# Antibody mutations at the interface with spore coat protein Z

The target is spore coat protein Z from Psychrobacillus insolitus: MNAMKNSICEALHELKIFQDILTDYPNKYFGNLLSKIIDINTIPFSLITMSGGHMSQFDMEEDFETSYFRIESVDRTKGHVVISLLRPLDLEGNITNSRGHLFRLEKTDKIKTIDVSLISAVQPLTIELLKRNIIIEPKW

The starting antibody Fv, numbered sequentially along each chain, is: VH: QVQLKESGPGLVAPSQSLSITCTVSGFSLSNVTMNWIRQPPGKGLEWLGMISRKGTTSYNSALKSRLSITKDNSKSQVFLKMNSLQTDDTARYYCARADEELKNDDFISYWGQGTLVTVSA VL: DIQMTQTTSSLSASLGDRVTISCRASHDVGFYVNWYQQKPDGTLKLLIYYLIILASGVPSRFSGSGSGTDYSLTISNLEQEDVATYFCQQRRRSSFTFGGGTKLEIK

Predicted complex (target, then binder):
């Protein structure tokens, strides 16, 4: 139990480090070229619960549910992870909770704190989900 | 240290409005979601609604047209107003606090003692 | 809205017994299931949150479990102080509902 909780905390901490590289760590040879090319400061991820499903969180203010998160901090002593919610959008820009319809993730300022004991796995996702544009009439 | 104290009218006539004040201490209302729950005598618990840290409200859909929840962070007070009372609104009304540490509104961490409201002609 | 049903309204057991209190949801609520204890004097407290986590100060003889739509609170060594009514509660999206309660008595 303690070994699994420590393992999850370490994985989340490493995820935070990888995310921070996208934001603030200049490359030796090219300065902060990576952050300029990517123009993304978020590694989206999901969490697998102890019961084997994806963790969902609900935001009451904007009335949406999501299983997609950005890591904000990890408190290894308390075994807590602070996350922000990512808004899951389909091709039409509507909220979708279907992975098959997921087109884009959108950052929000909605914060949640999760007890790491509820988590059995951390599942990083592609940063491309943060890059896609939804508002499109085809140019052709 | 965490204290929640409800203060209400006790007895109210049918068709009148109910106003209950919850006075809190030991924490800041700007940090937590607050809930209102009621319990008719000899019956179970019914969630009435909540007010978030930022002041957004959510209500029990069956009662929503009759409910208003507000708060005053500077006075450490949360208010419940319920209109058009009927005799079946007789219940003990609880003010209740969500979790502060996790900043989630999924469960009640602290309950007040409740105040009995009787609706009788 | 998601309904929580505690079919057993009253339960009697002997000191030292293992007691299980059941709760059924109309939809899968995952780990968003919490348990509360209401003592005979009317005071309420949180016992278990997020299905399995004991609230601070709650004895380890209490445990929660469940899967799908079926959830349980178990008391592994019933004590006199456990005489109370027990409520399950779910919080899925904007839905916040309680079960009807199960009154536990010692025979």
């Amino acid at each position: 139990m303690n070994a699994m909780k420590n393992s999850i905390c370490e994985a989340l901490h490493e995820l935070k480090i990888f995310q921070d590289i996208l934001t603030d760590y200049p490359n030796k040879y090219f300065g902060n070229l990576l952050s300029k090319i990517i123009d993304i400061n978020t590694i989206p991820f999901s969490l697998i619960t102890m019961s084997g499903g994806h963790m969902s969180q609900f935001d009451m203010e904007e009335d949406f549910e999501t299983s997609y998160f950005r890591i904000e901090s990890v408190d290894r002593t308390k075994g807590h992870v602070v996350i922000s919610l990512l808004r899951p959008l389909d091709l039409e820009g509507n909220i979708t909770n279907s992975r098959g319809h997921l087109f884009r993730l959108e950052k929000t300022d909605k914060i949640k704190t999760i007890d790491v004991s509820l988590i059995s796995a951390v599942q990083p996702l592609t940063i491309e989900l943060l890059k896609r544009n939804i508002i499109i009439e085809p140019k052709w | 240290q965490v204290q929640l104290k409800e203060s209400g009218p006790g007895l109210v006539a049918p068709s009148q409005s109910l106003s209950i004040t919850c006075t809190v201490s030991g924490f800041s209302l700007s940090n937590v979601t607050m809930n209102w729950i009621r319990q008719p005598p000899g019956k179970g618990l019914e969630w009435l609604g909540m007010i978030s840290r930022k002041g957004t409200t959510s209500y029990n859909s069956a009662l929503k047209s009759r409910l208003s929840i507000t708060k005053d962070n500077s006075k450490s007070q949360v208010f419940l107003k319920m209109n058009s009372l009927q005799t079946d609104d007789t219940a003990r009304y609880y003010c209740a606090r969500a979790d502060e540490e996790l900043k989630n509104d999924d469960f009640i961490s602290y309950w007040g003692q409740g105040t009995l409201v009787t609706v009788s002609a | 809205d998601i309904q929580m049903t505690q079919t057993t309204s009253s339960l009697s057991a002997s000191l030292g017994d293992r007691v299980t209190i059941s709760c059924r949801a109309s939809h899968d609520v995952g780990f968003y299931v919490n348990w509360y204890q209401q003592k005979p004097d009317g005071t309420l407290k949180l016992l278990i949150y997020y299905l399995i986590i004991l609230a601070s100060g709650v004895p380890s003889r209490f445990s929660g479990s469940g899967s799908g739509t079926d959830y349980s609170l178990t008391i592994s060594n019933l004590e006199q102080e456990d005489v109370a009514t027990y409520f399950c509660q779910q919080r899925r999206r904007s839905s916040f509902t309680f079960g009807g309660g199960t009154k536990l008595e010692i025979k």

All structures and binding outcomes described here come from computation, not from measurement.

## CDR-L1 beside the target's Thr49 and Leu118

The first step, light-chain Phe31Ile, gives a predicted gain. Phenylalanine lies against the target's Thr49, Met55 and Leu118, whereas isoleucine keeps Thr49 and Leu118 and gives up Met55. Elsewhere, heavy-chain Ser52 meets the target's Met60, and heavy-chain Glu101 loses its salt bridge to the target's Lys78. The contacts do not explain the gain, though a compact, branched side chain may fit here more easily than a ring. The mutation is carried forward.

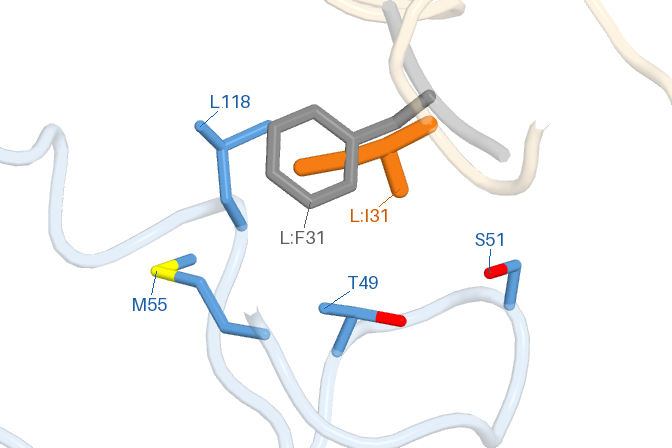
Light-chain Phe31Ile with the target's Thr49, Ser51, Met55 and Leu118, showing the old side chain in gray, the new one in orange and target residues in blue. Throughout, dashed lines are the polar contacts of just the one model drawn; only those that persist from model to model count as bonds in the text.

## CDR-H2 and CDR-L3 along the target's Phe58 to Glu65

Heavy-chain Ser52Ala together with light-chain Arg93Phe produces a predicted loss. Alanine stays against the target's Met60 but lacks the hydroxyl that bonds to Glu61, and heavy-chain Thr56 loses its own hydrogen bond to that glutamate. Phenylalanine still touches the target's Glu65, without the arginine's salt bridge or its contact with Phe58. Removing polar partners from an acidic surface is a plausible cause, but neither mutation can be blamed alone. Both are discarded.

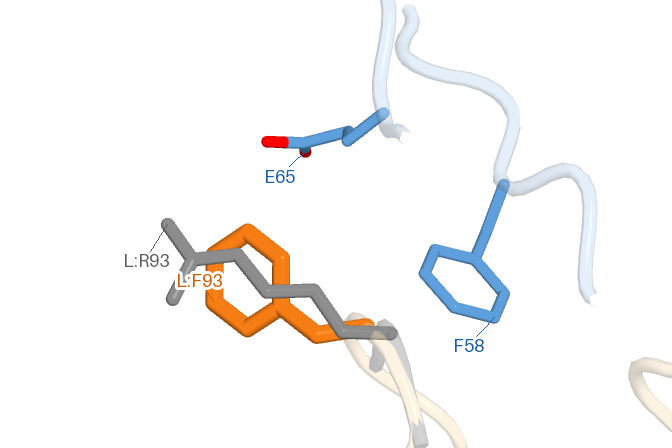
Light-chain Arg93Phe with the target's Phe58 and Glu65.

The next step pairs heavy-chain Ser52Tyr with light-chain Arg93His, and the result is a predicted loss. Tyrosine rests against the target's Met60 and Glu61 without the serine's hydrogen bond. Histidine, shorter than arginine and mostly uncharged, only grazes the target's Phe58, Met60 and Glu65 and forms no salt bridge. New contacts elsewhere, including the restored bridge from heavy-chain Glu101 to the target's Lys78, apparently do not compensate. The pair is dropped.

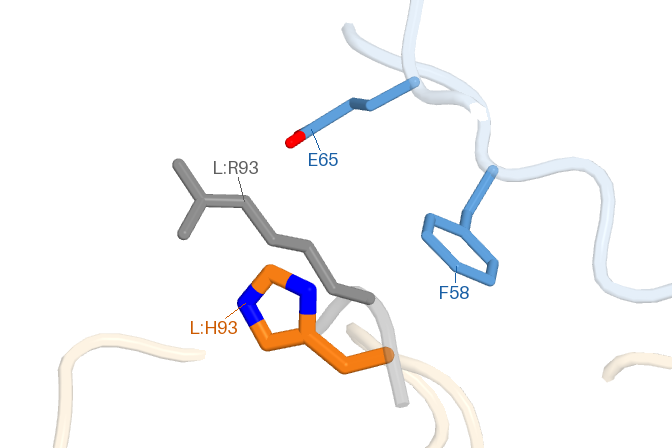
Light-chain Arg93His with the target's Phe58 and Glu65.

## CDR-L2, CDR-H3 and CDR-L1 around the target's Leu118, Thr113 and Ser56

Light-chain Tyr50Phe leaves predicted binding about the same. Either ring sits against Leu118, in a helix of the target, which suggests that the nonpolar ring makes the contact and the hydroxyl adds little. Tyrosine stays.

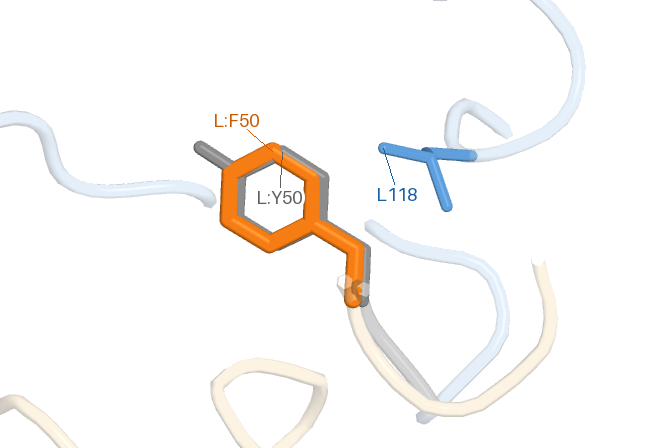
Light-chain Tyr50Phe with the target's Leu118.

With heavy-chain Leu102Arg, in CDR-H3, the prediction is likewise level with the best design so far. Arginine lies against the target's Thr113 as leucine does. Its hydrocarbon stem can probably stand in for leucine, while its charge finds no salt-bridge partner. Leucine is retained.

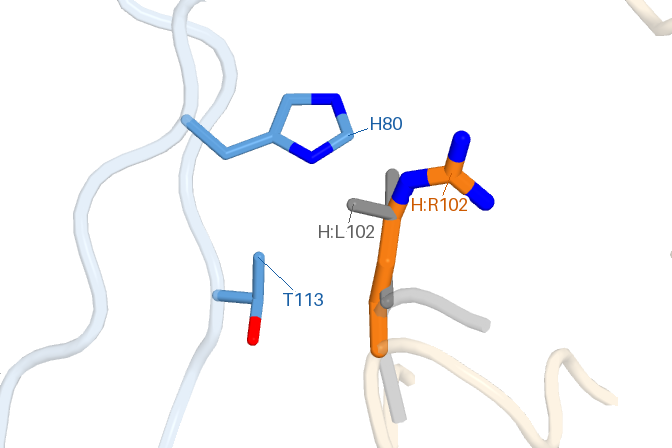
Heavy-chain Leu102Arg with the target's His80 and Thr113.

Light-chain Tyr32Trp, in CDR-L1, brings neither a predicted gain nor a loss. Tyrosine hydrogen-bonds to the backbone of the target's Ser56, while tryptophan instead spreads its larger ring against Met55 and Ser56. The salt bridge from heavy-chain Glu101 to the target's Lys78 also returns. The new contacts seem to be worth about as much as the old one, and the mutation is not adopted.

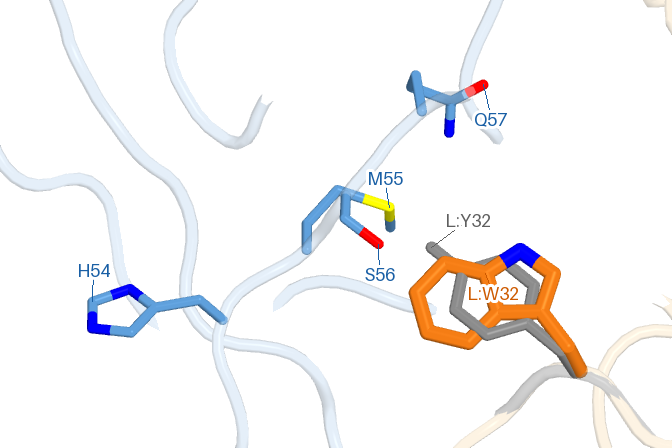
Light-chain Tyr32Trp with the target's His54, Met55, Ser56 and Gln57.

Combining light-chain Tyr32Asp and Ile53Thr leads to a predicted loss. Aspartate loses the bond to the target's Ser56 backbone and makes only glancing contact with Ser56 and Gln57. In CDR-L2, isoleucine fits against the target's Asp115 and Leu118, but the smaller, more polar threonine leaves Leu118 and just brushes His80 and Asp115. Reduced cover of the leucine and an unpaired negative charge are both possible causes, which this step cannot separate. Neither mutation is kept.

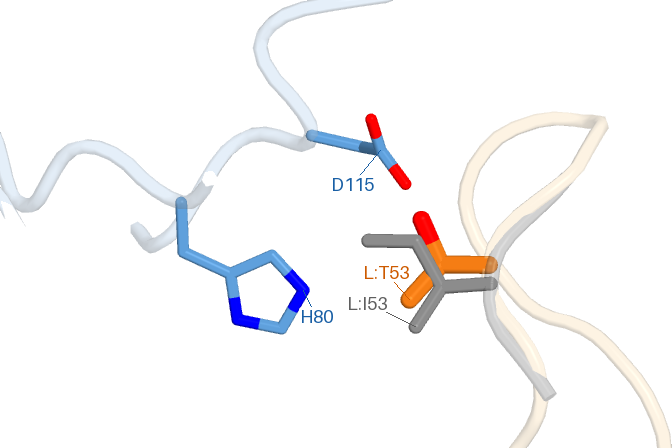
Light-chain Ile53Thr with the target's His80 and Asp115, the old binder being laid onto the new pose.

Heavy-chain Ser58Ala with light-chain Tyr32Trp yields no appreciable predicted change. Serine and alanine at this CDR-H2 position both sit at the fringe of the target's Met60, and tryptophan again trades the Ser56 hydrogen bond for contact with the target's Met55 and Ser56. Since tryptophan alone is also neutral, the serine hydroxyl appears unimportant. The best design so far still differs from the start only by light-chain Phe31Ile.

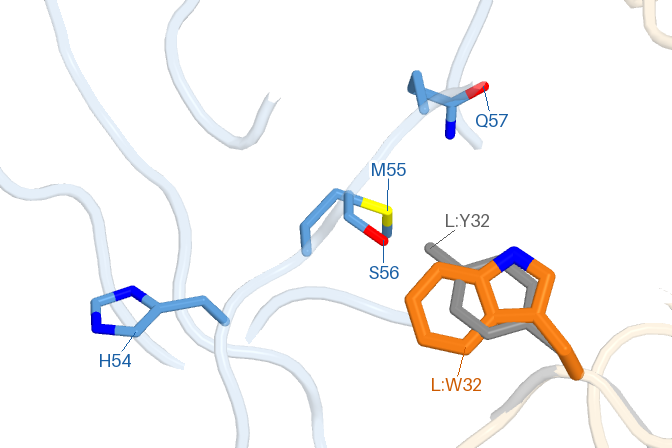
Light-chain Tyr32Trp with the target's His54, Met55, Ser56 and Gln57.

## CDR-H3 against the target's Ile111 to Thr113 strand

Heavy-chain Asn104Gln delivers a predicted gain. Asparagine has no lasting contact with the target. Glutamine carries the same amide one carbon farther out, where it hydrogen-bonds to the target's Gln57 and to the backbone of Thr113. Its neighbours engage too: heavy-chain Leu102 makes a backbone-to-backbone hydrogen bond with the target's Thr113, and heavy-chain Lys103 settles against the target's Ile111. The extra reach probably lets the amide bridge two stretches of the target and steady the loop. This variant becomes the best design so far.

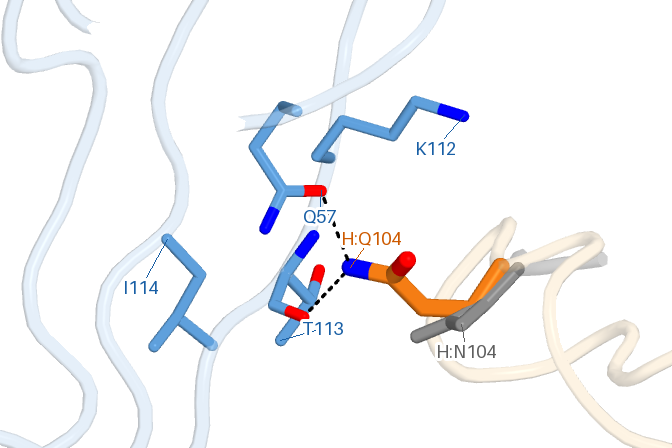
Heavy-chain Asn104Gln with the target's Gln57, Lys112, Thr113 and Ile114.

## CDR-L1 and CDR-H2 beside the target's Ser56 and Glu61

Predicted binding holds steady with light-chain Tyr32Pro. Tyrosine now bonds to both the backbone and the side chain of the target's Ser56, whereas proline makes no persistent contact. Heavy-chain Lys103 also loses its hold on the target's Ile111 and Lys112, while light-chain Arg93 gains contact with the target's Glu65. The contacts do not readily explain this tolerance, but the tyrosine's hydrogen bonds appear dispensable. Proline is not carried forward.

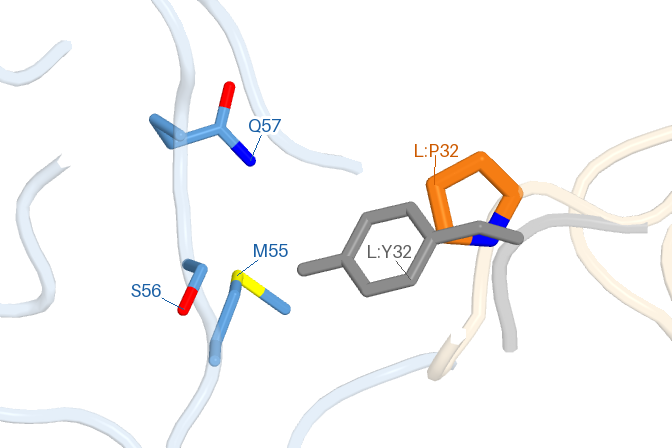
Light-chain Tyr32Pro with the target's Met55, Ser56 and Gln57.

Heavy-chain Lys54Leu makes little difference to the prediction. Lysine lies along the target's Glu61, with a backbone hydrogen bond to it, and sits close to the like-charged Lys110 of the target. Leucine keeps the side-chain contact and removes the possible repulsion, but the hydrogen bond goes as well. These effects may cancel, or both may be small. Lysine remains.

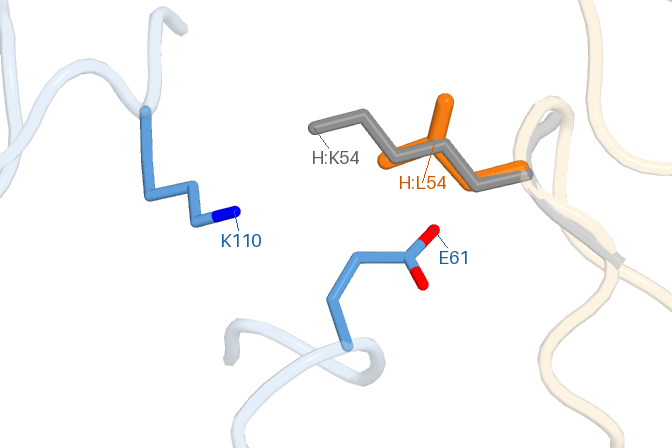
Heavy-chain Lys54Leu with the target's Glu61 and Lys110.

## The CDR-H3 backbone

A predicted loss follows heavy-chain Lys103Gly. Lysine rests against the target's Ile111 and forms a backbone hydrogen bond with Lys112, while glycine only skims Lys112. On either side, heavy-chain Leu102 loses its backbone bond to the target's Thr113, and heavy-chain Gln104 loses its bond to the target's Gln57. Because the lysine's own contacts vanish without penalty in the light-chain Tyr32Pro variant, the likelier cause is that flexible glycine loosens the whole loop. The mutation is rejected.

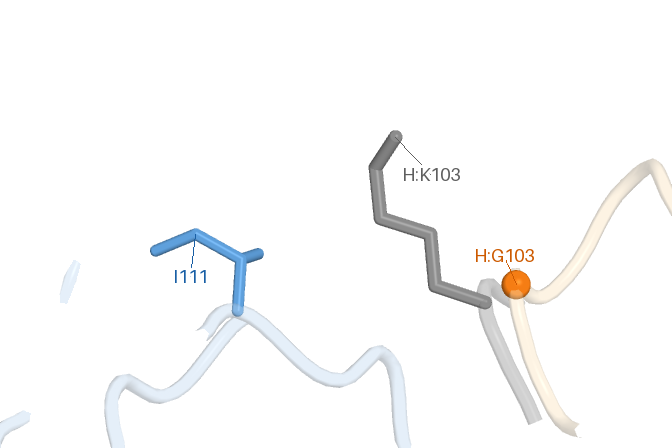
Heavy-chain Lys103Gly with the target's Ile111.

## CDR-L1 at the target's Thr49 to Gly53 segment

Light-chain Gly30Asp and Arg91Lys together register a predicted gain. Glycine makes only faint contact with the target's Ser51. Aspartate fits against the target's Thr49 and hydrogen-bonds both to it and to the backbone of Gly53, a suitable role for a short carboxylate beside a hydroxyl and an exposed loop backbone. In CDR-L3, position 91 remains marginal, exchanging a light touch on the target's Met60 for one on Phe58. The contacts point toward aspartate, although no variant isolates it. Both mutations enter the best design so far.

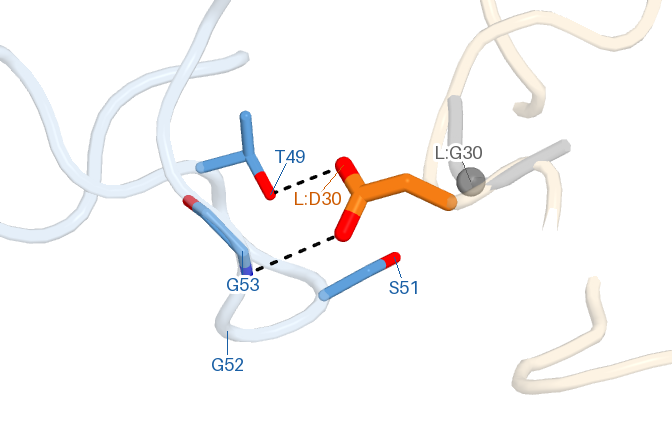
Light-chain Gly30Asp with the target's Thr49, Ser51, Gly52 and Gly53.

## CDR-L3 and CDR-H2 at the target's Phe58 and nearby acidic residues

Light-chain Ser94Tyr is neutral in the prediction. Serine hardly reaches the target's Phe58, whereas tyrosine lies against that ring and hydrogen-bonds to Asp63. Though chemically well matched, the added contacts bring no evident benefit, and the structure does not show why. Serine is kept.

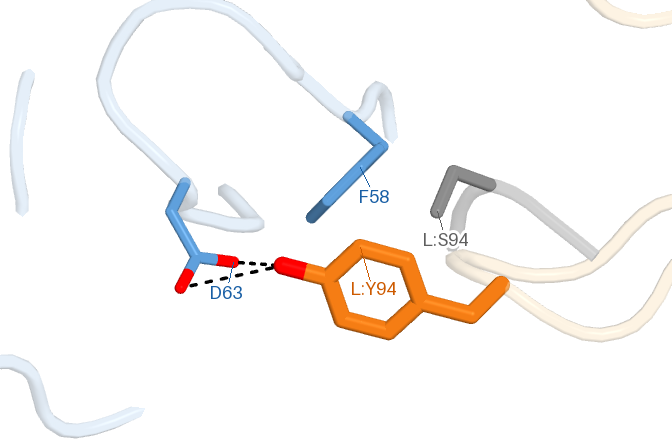
Light-chain Ser94Tyr with the target's Phe58 and Asp63.

For heavy-chain Lys54Arg, predicted binding is essentially unchanged. Arginine preserves the contact with the target's Glu61 and adds a backbone hydrogen bond to it and a salt bridge to Asp109, but it remains near the target's positive Lys110. With leucine also neutral, this position seems fairly indifferent to charge, perhaps because both charges lie nearby on the target. The mutation is set aside.

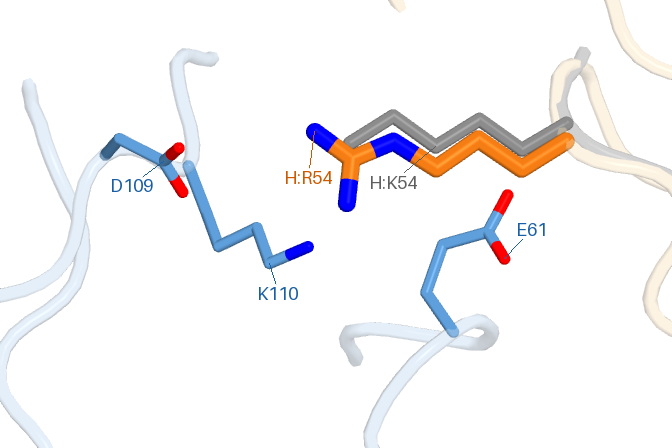
Heavy-chain Lys54Arg with the target's Glu61, Asp109 and Lys110.

Heavy-chain Ser52Gly plus light-chain Ser94Gly shows no clear predicted gain or loss. Glycine at heavy-chain 52 forfeits the hydrogen bond to the target's Glu61 and most of the contact with Met60, although heavy-chain Arg53 gains a backbone bond to that glutamate. Glycine at light-chain 94 loses an already faint contact with the target's Phe58. The Ser52 hydrogen bond therefore seems replaceable, and its removal may not explain the earlier paired losses. Both serines stay.

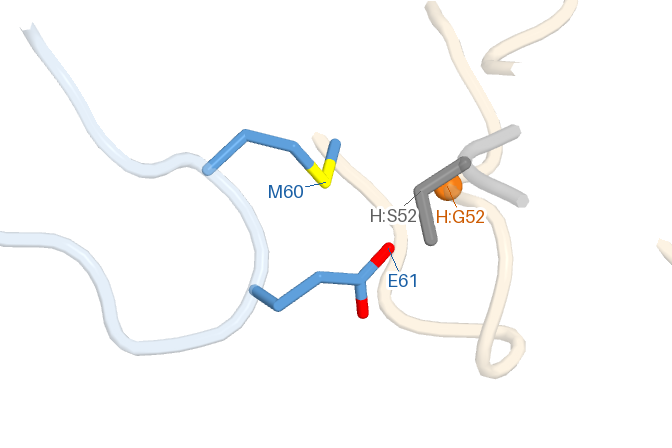
Heavy-chain Ser52Gly with the target's Met60 and Glu61.

Light-chain Arg93Lys also matches the best design so far in predicted binding. Arginine lies against the target's Phe58 and forms salt bridges with Asp63 and Glu65, while lysine keeps only the Phe58 contact. The specific bridges thus appear unnecessary. A long, positive side chain near the acidic residues may suffice, which would fit the losses in the pairs containing phenylalanine or histidine here. Arginine is retained.

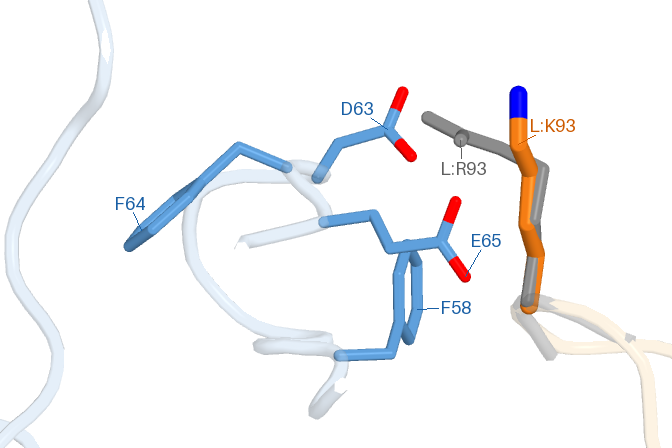
Light-chain Arg93Lys with the target's Phe58, Asp63, Phe64 and Glu65.

## What the target wants from a binder

The best design overall carries heavy-chain Asn104Gln and light-chain Gly30Asp, Phe31Ile and Arg91Lys. It shows a large predicted gain over the start, and its interface is modelled with confidence.

Its sequence is: VH: QVQLKESGPGLVAPSQSLSITCTVSGFSLSNVTMNWIRQPPGKGLEWLGMISRKGTTSYNSALKSRLSITKDNSKSQVFLKMNSLQTDDTARYYCARADEELKQDDFISYWGQGTLVTVSA VL: DIQMTQTTSSLSASLGDRVTISCRASHDVDIYVNWYQQKPDGTLKLLIYYLIILASGVPSRFSGSGSGTDYSLTISNLEQEDVATYFCQQKRRSSFTFGGGTKLEIK

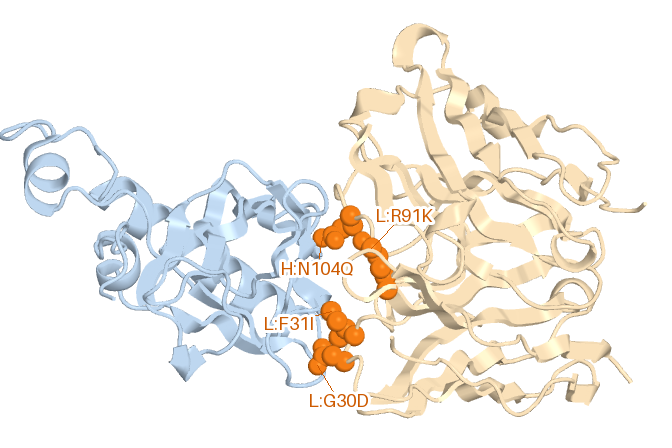
The whole final complex, with the target in pale blue, the binder in pale orange and the side chains that differ from the start as orange spheres.

The predictions favor a CDR-H3 held against the target's Ile111 to Thr113 strand, with backbone hydrogen bonds from heavy-chain 102 and 103 and a glutamine at 104 long enough to reach both Gln57 and Thr113 of the target. Heavy-chain Glu101 and Asp105 pair with the target's Lys78 and Lys112, respectively, though neither is tested by mutation.

Around the target's Leu118, they favor nonpolar light-chain side chains: isoleucine over phenylalanine at 31, a ring at 50, and the existing isoleucines at 52 and 53. Aspartate at light-chain 30, tested only alongside Lys91, suits the target's Thr49 and Gly53. Arginine or lysine at light-chain 93 suits the target's Phe58 and its acidic neighbours. Heavy-chain Met50, Ser52 and Thr56 meet the target's Met60 and Glu61, while heavy-chain 54 and light-chain 94 tolerate varied side chains.

The predictions argue most directly against glycine at heavy-chain 103. On the weaker evidence of paired mutations, they also disfavor removing the positive charge at light-chain 93 alongside alanine or tyrosine at heavy-chain 52, and combining aspartate at light-chain 32 with threonine at light-chain 53.